# Substitutions in a minibinder against a Bacteroidales ATPase domain protein

The target is a histidine kinase/HSP90-like ATPase domain-containing protein from Bacteroidales.

Target sequence, possibly a single domain of the protein: MPISYLLGELIDNISQHSGSRCGYLFCQRVRRELYIVIADRGRTIYGNYIYAKRYEDIVGVDEAAALRIANEGYSTKNLPTAENRGYGLSRSRKMIVKGLGGAYFMLSGTAFYRQEAKGVYVMNVPEVYRWNGTIILLRLPLETPKGFEFYDYVE

Starting minibinder sequence: KKKYQQGKKFDDAIIVPPLLTDENDDVLLFGVLYIKDGKVILMMDAGDDTTVEVLESTQEDENTYVIKLKVNDKEYTITVTINDDGTVTYEVEE

All structures and effects on binding described here were inferred by computation, and none was measured.

Step 1. With L19→E, on the binder's third strand, predicted affinity was far lower than for the starting design. The leucine had rested against the target's Q28 and Y35, whereas the glutamate variant could not be placed on the target with confidence. Its contacts are therefore unknown, but a charged group is probably a poor replacement for a hydrocarbon lying against a tyrosine ring. The starting design remained the incumbent, the best design so far.

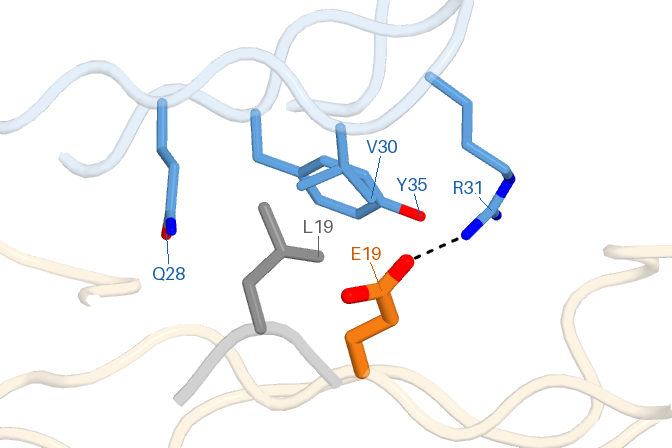
The binder's L19→E substitution, with the old side chain in gray, the new one in orange, and target residues Q28, V30, R31 and Y35 in blue. These views use one predicted model apiece and draw its polar contacts as dashes; a bond that most other predictions lack is treated as absent in the text.

Step 2. F30→I, on the binder's fourth strand, underperformed in silico and was dropped. The phenylalanine had covered a hydrophobic patch formed by the target's Y35, V37, L137 and L138, and no reliable model of the complex emerged without it. Isoleucine is also hydrophobic, so the patch may need the reach and flat face of the ring.

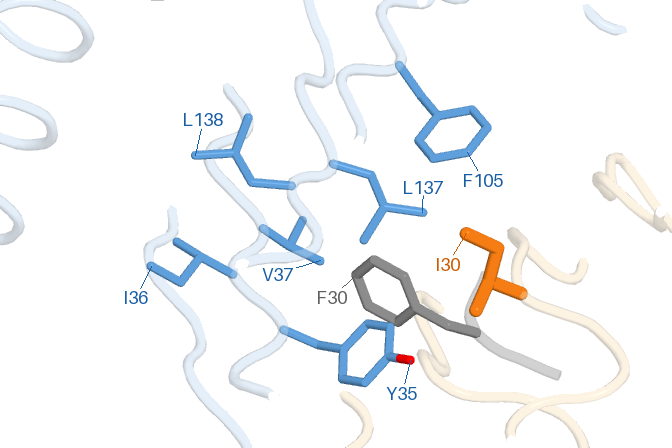
F30→I on the binder, beside target residues Y35, V37, L137 and L138.

Step 3. Predicted affinity increased with I41→N, on the binder's fifth strand, and this variant became the incumbent. Both side chains lay against the target's Y129, and the only new contact was elsewhere, between the binder's F10 and the target's G23. A small polar amide may suit this site better than a branched hydrocarbon, although the contacts at this step did not explain the gain.

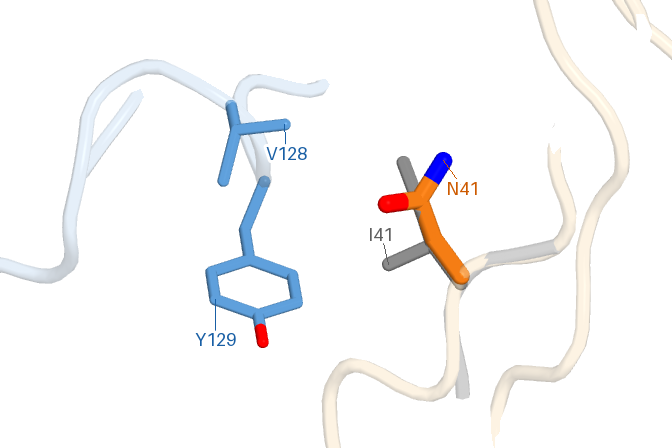
Binder substitution I41→N with the target's V128 and Y129.

Step 4. M43→H, two positions along the same binder strand, came out behind the new incumbent in the prediction. Methionine had touched the target's L107 and F112, while histidine reached only L107. A new contact between the binder's Y34 and the target's Y129 did not make up the difference. One plausible cost was placing a polar ring against a hydrophobic surface, and the methionine was retained.

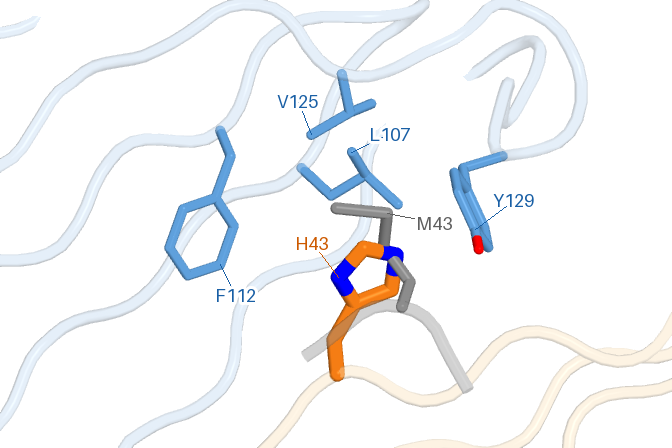
M43→H on the binder, shown with target residues L107, F112, V125 and Y129.

Step 5. P18→I, on the binder's third strand, outperformed the incumbent in silico. Neither residue made a consistent contact with the target, so the effect was presumably indirect. Proline restricts the backbone and lacks an amide hydrogen, whereas isoleucine is well suited to a strand and may have let the sheet settle differently. The binder's N41 gained a hydrogen bond to the backbone of the target's V128, and the binder's Y34 came against the target's Y129. The binder's F10 traded the target's G23 for D40, while its I15 lost touch with the target's W131. The incumbent now carried both I41→N and P18→I.

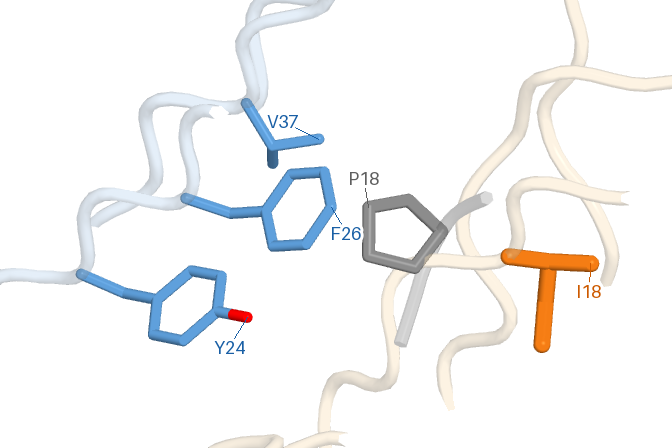
The binder's P18→I, with Y24, F26 and V37 of the target.

Step 6. D45→A, on the binder's fifth strand, left predicted affinity about the same and was not adopted. Aspartate had touched the target's F105 and formed a salt bridge with its R139, but had also sat near the negative charge of its E116. Alanine made only nonpolar contacts, with the target's F105 and L137. Losing an attraction and a repulsion together may have roughly cancelled out.

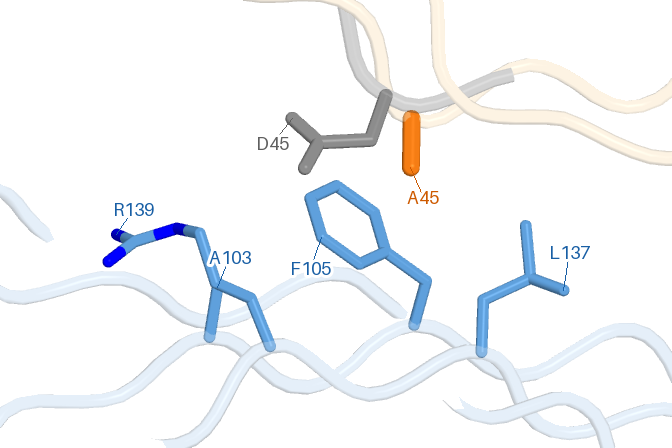
D45→A on the binder, among target residues A103, F105, L137 and R139.

Step 7. P17→A, on the binder's third strand, was predicted to be harmless but brought no clear benefit. Alanine kept proline's contacts with the target's Y24 and F26, reached its V37, and added a backbone hydrogen bond to Y24. Replacing proline frees a backbone amide for such bonding, yet the extra contacts did not translate into an advantage. The incumbent kept its proline.

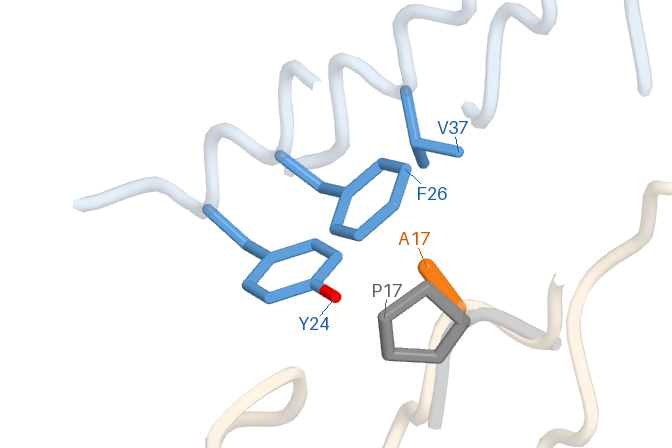
Binder substitution P17→A next to the target's Y24, F26 and V37.

Step 8. The binder's D45→E finished about level with the incumbent in the prediction and was set aside. The longer acid reproduced the old arrangement, lying against the target's F105 and pairing with R139 while staying close to E116. Some packing by the binder's V32 and M43 was lost, with little apparent consequence. An extra methylene group evidently did not resolve the mix of charges at this site.

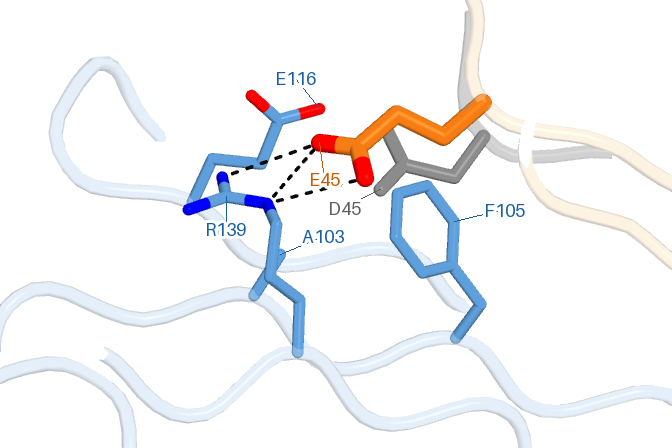
D45→E on the binder, with target residues F105, E116 and R139.

Step 9. Predicted affinity decreased with the binder's N41→L. Leucine still lay against the target's Y129, but its side chain could not replace asparagine's hydrogen bond to the backbone of the target's V128. Packing elsewhere showed both gains and losses. Together with the earlier comparison against isoleucine, this suggested a preference for a polar group here, and asparagine stayed.

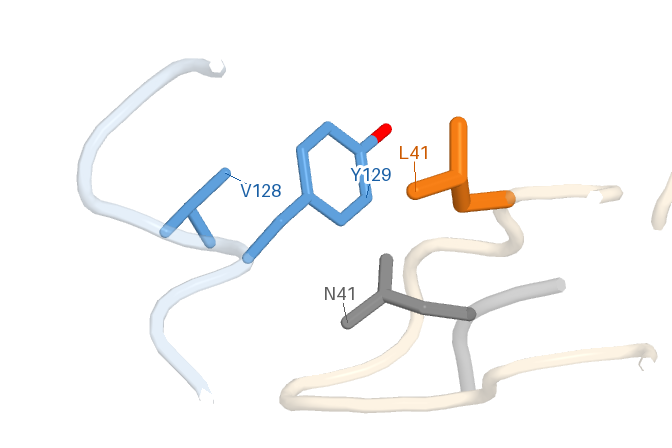
The binder's N41→L beside V128 and Y129 of the target.

Step 10. I15→V, on the binder's third strand, made little difference to predicted affinity. Isoleucine had contacted the target's Y24 and I135, while the shorter valine kept Y24 and met A39 and W131 in place of I135. One set of nonpolar contacts seems to have served about as well as the other, so the incumbent was unchanged.

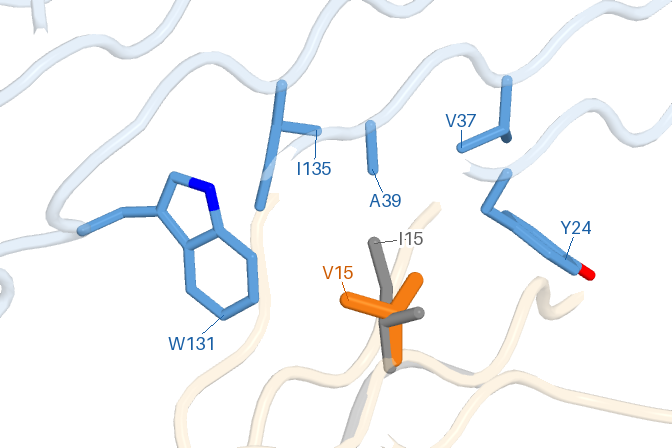
I15→V on the binder, with target residues Y24, A39, W131 and I135.

Step 11. The binder's M43→A performed about as well as the incumbent in silico and was not carried forward. By this stage methionine touched the target's F105, M106, L107, F112, I135 and L137, of which alanine retained only F105. The binder's D45 also lost both its salt bridge to the target's R139 and its proximity to E116. The contacts do not explain why so much packing was dispensable, a reminder that a residue can touch a broad surface without being essential.

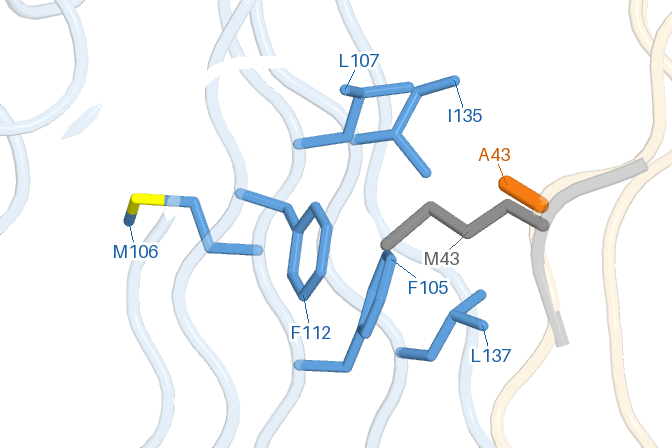
Binder substitution M43→A with the target's F105, M106, L107, F112, I135 and L137.

Step 12. M43→F, at the same binder position, was predicted to be neutral, and methionine stayed. Phenylalanine touched the same hydrophobic target residues as methionine, including F105, L107 and F112. With both a small and a large nonpolar replacement tolerated, histidine's poorer showing looked more like a matter of polarity than of size, though it had been tested on an earlier incumbent.

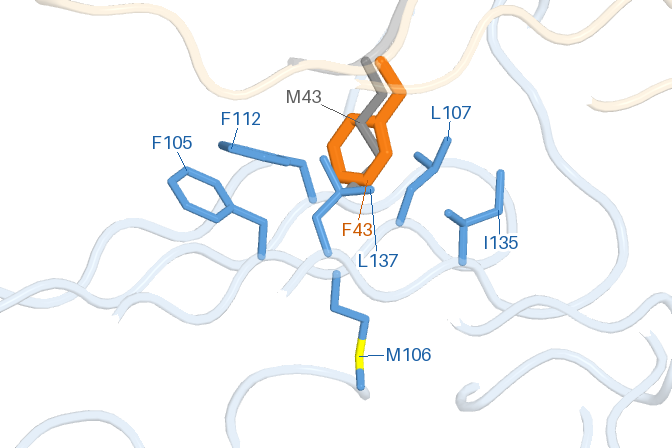
M43→F on the binder, alongside target residues F105, M106, L107, F112, I135 and L137.

Step 13. D12→S, in the loop between the binder's second and third strands, was predicted to be harmful. Aspartate had formed a salt bridge with the target's R41, whereas the short, uncharged serine found no lasting partner. The binder's F10 and I15 picked up some packing, but apparently too little to replace the charge pair. The incumbent kept D12.

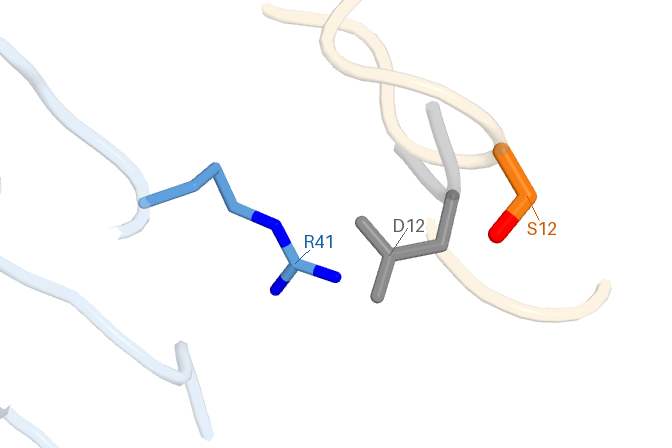
The binder's D12→S and the target's R41.

Step 14. With the binder's I15→M, predicted affinity was essentially unchanged. The flexible methionine preserved contacts with the target's Y24 and I135 and extended to its A39 and W131, while the binder's Y34 lost contact with the target's I135. As with valine, the site seemed to accept a different hydrophobic shape without rewarding it, and isoleucine remained.

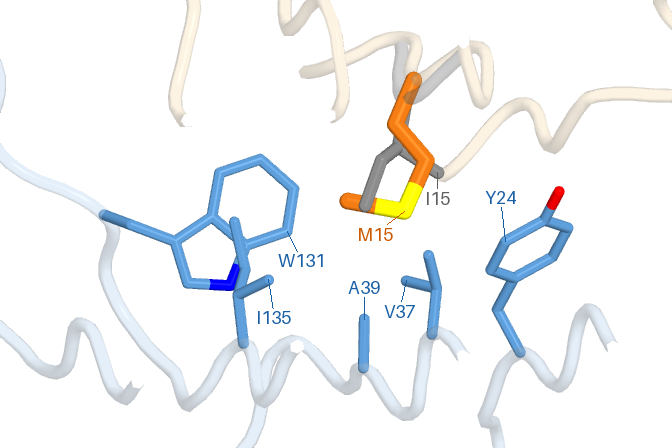
I15→M on the binder, among the target's Y24, A39, W131 and I135.

Step 15. F10→S, on the binder's second strand, came out far behind in the prediction and was discarded. The ring had rested against the target's D40, R41 and W131, and serine held on to none of them. The salt bridge from the binder's D12 to the target's R41 also disappeared, as did packing of the binder's I15 and Y34 against the target's I135 and Y129, respectively. The phenylalanine probably both supplied contact surface and helped keep neighboring interactions aligned.

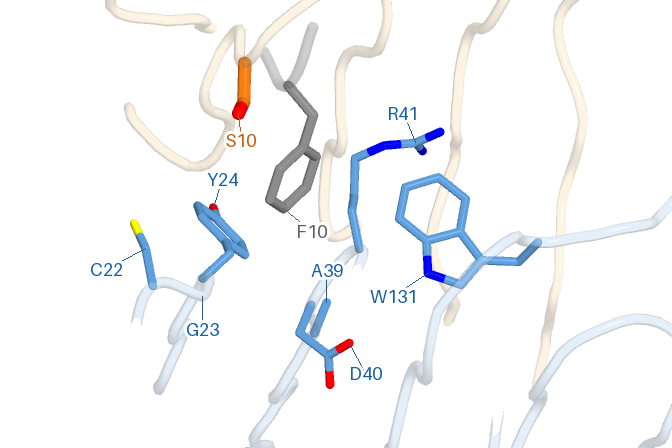
Binder substitution F10→S with target residues including Y24, D40, R41 and W131.

Step 16. Predicted affinity decreased sharply with the binder's P17→L. Leucine touched the target's F26 and V37 but no longer its Y24, and the binder shifted on the target. The backbone hydrogen bond between the binder's Q6 and the target's Y24 was lost, along with contacts from the binder's F10 and A13 to the target's D40 and W131, respectively. Since alanine had been tolerated, the likely problem was leucine's bulk in a tight space. Proline was retained.

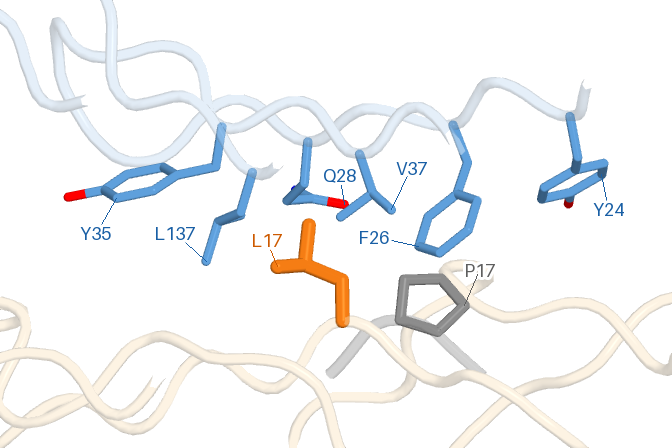
P17→L on the binder, with target residues including Y24, F26 and V37.

Step 17. The binder's N41→M underperformed the incumbent in silico and was not kept. Like leucine, methionine maintained contact with the target's Y129 but gave up the hydrogen bond to the backbone of V128. A new hydrogen bond from the binder's Y34 to the backbone of the target's R130 did not compensate. Asparagine had now come out ahead of isoleucine, leucine and methionine in the predictions, strengthening the case for its polar amide.

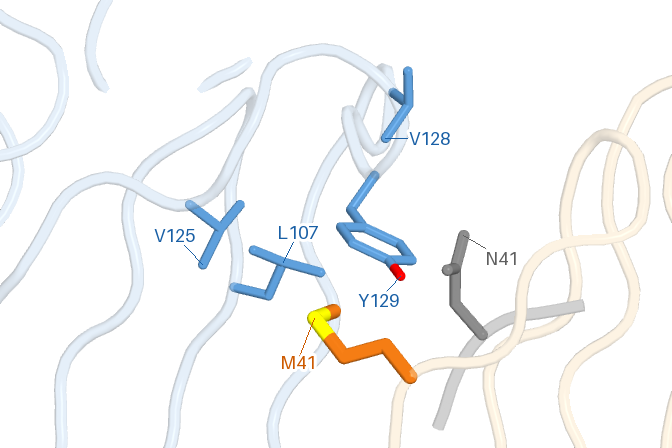
The binder's N41→M with L107, V125, V128 and Y129 of the target.

Step 18. D26→F, in the loop between the binder's third and fourth strands, was predicted to be neither helpful nor harmful. Aspartate's salt bridge with the target's R31 gave way to a ring lying against the same arginine, and the binder's D25 lost its backbone hydrogen bond to that residue. Aromatic rings can interact favorably with arginine, which may have offset the lost polar contacts. The incumbent stood.

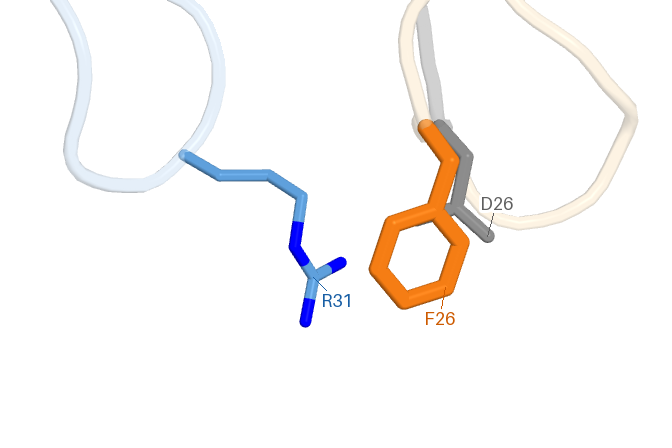
D26→F on the binder, beside the target's R31.

The best design in the series was the incumbent from step 5, which differed from the start by P18→I and I41→N. Its predicted affinity was far higher than that of the starting design, and its interface was modelled with confidence.

Final minibinder sequence: KKKYQQGKKFDDAIIVPILLTDENDDVLLFGVLYIKDGKVNLMMDAGDDTTVEVLESTQEDENTYVIKLKVNDKEYTITVTINDDGTVTYEVEE

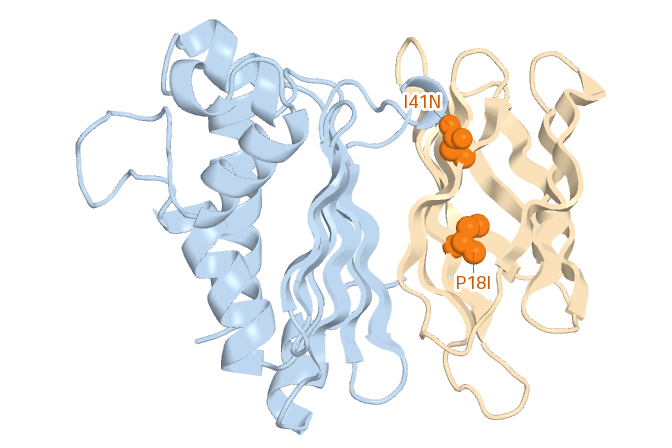
The whole final complex, with the target in pale blue, the binder in pale orange, and the side chains from P18→I and I41→N as orange spheres.

For this target, the predictions favor a binder whose strands present large hydrophobic side chains at a few key positions. These are an aromatic F10 against the target's D40, R41 and W131, a nonpolar L19 against its Q28, V30 and Y35, and an aromatic F30 over its Y35, I36, V37 and L137. The binder's V32 and Y34 also lie in the modelled interface, but their importance was not tested.

Among polar residues, the predictions favor an aspartate at binder position 12 to pair with the target's R41, and an asparagine at binder position 41, within hydrogen-bonding reach of the backbone of the target's V128. On the binder's third strand, they favor a compact proline or alanine at 17 and isoleucine over proline at 18, even though that residue has no stable contact with the target. There is more freedom elsewhere on the binder: position 15 accepted valine or methionine, 43 alanine or phenylalanine, 45 alanine or glutamate, and 26 phenylalanine, all without a clear predicted gain.

The binder changes that the predictions argue against most strongly are removing the ring at 10, adding leucine's bulk at 17 and placing a negative charge at 19. They also disfavor losing the acid at 12, exchanging the ring at 30 for isoleucine, putting a hydrophobic side chain at 41 and introducing histidine at 43.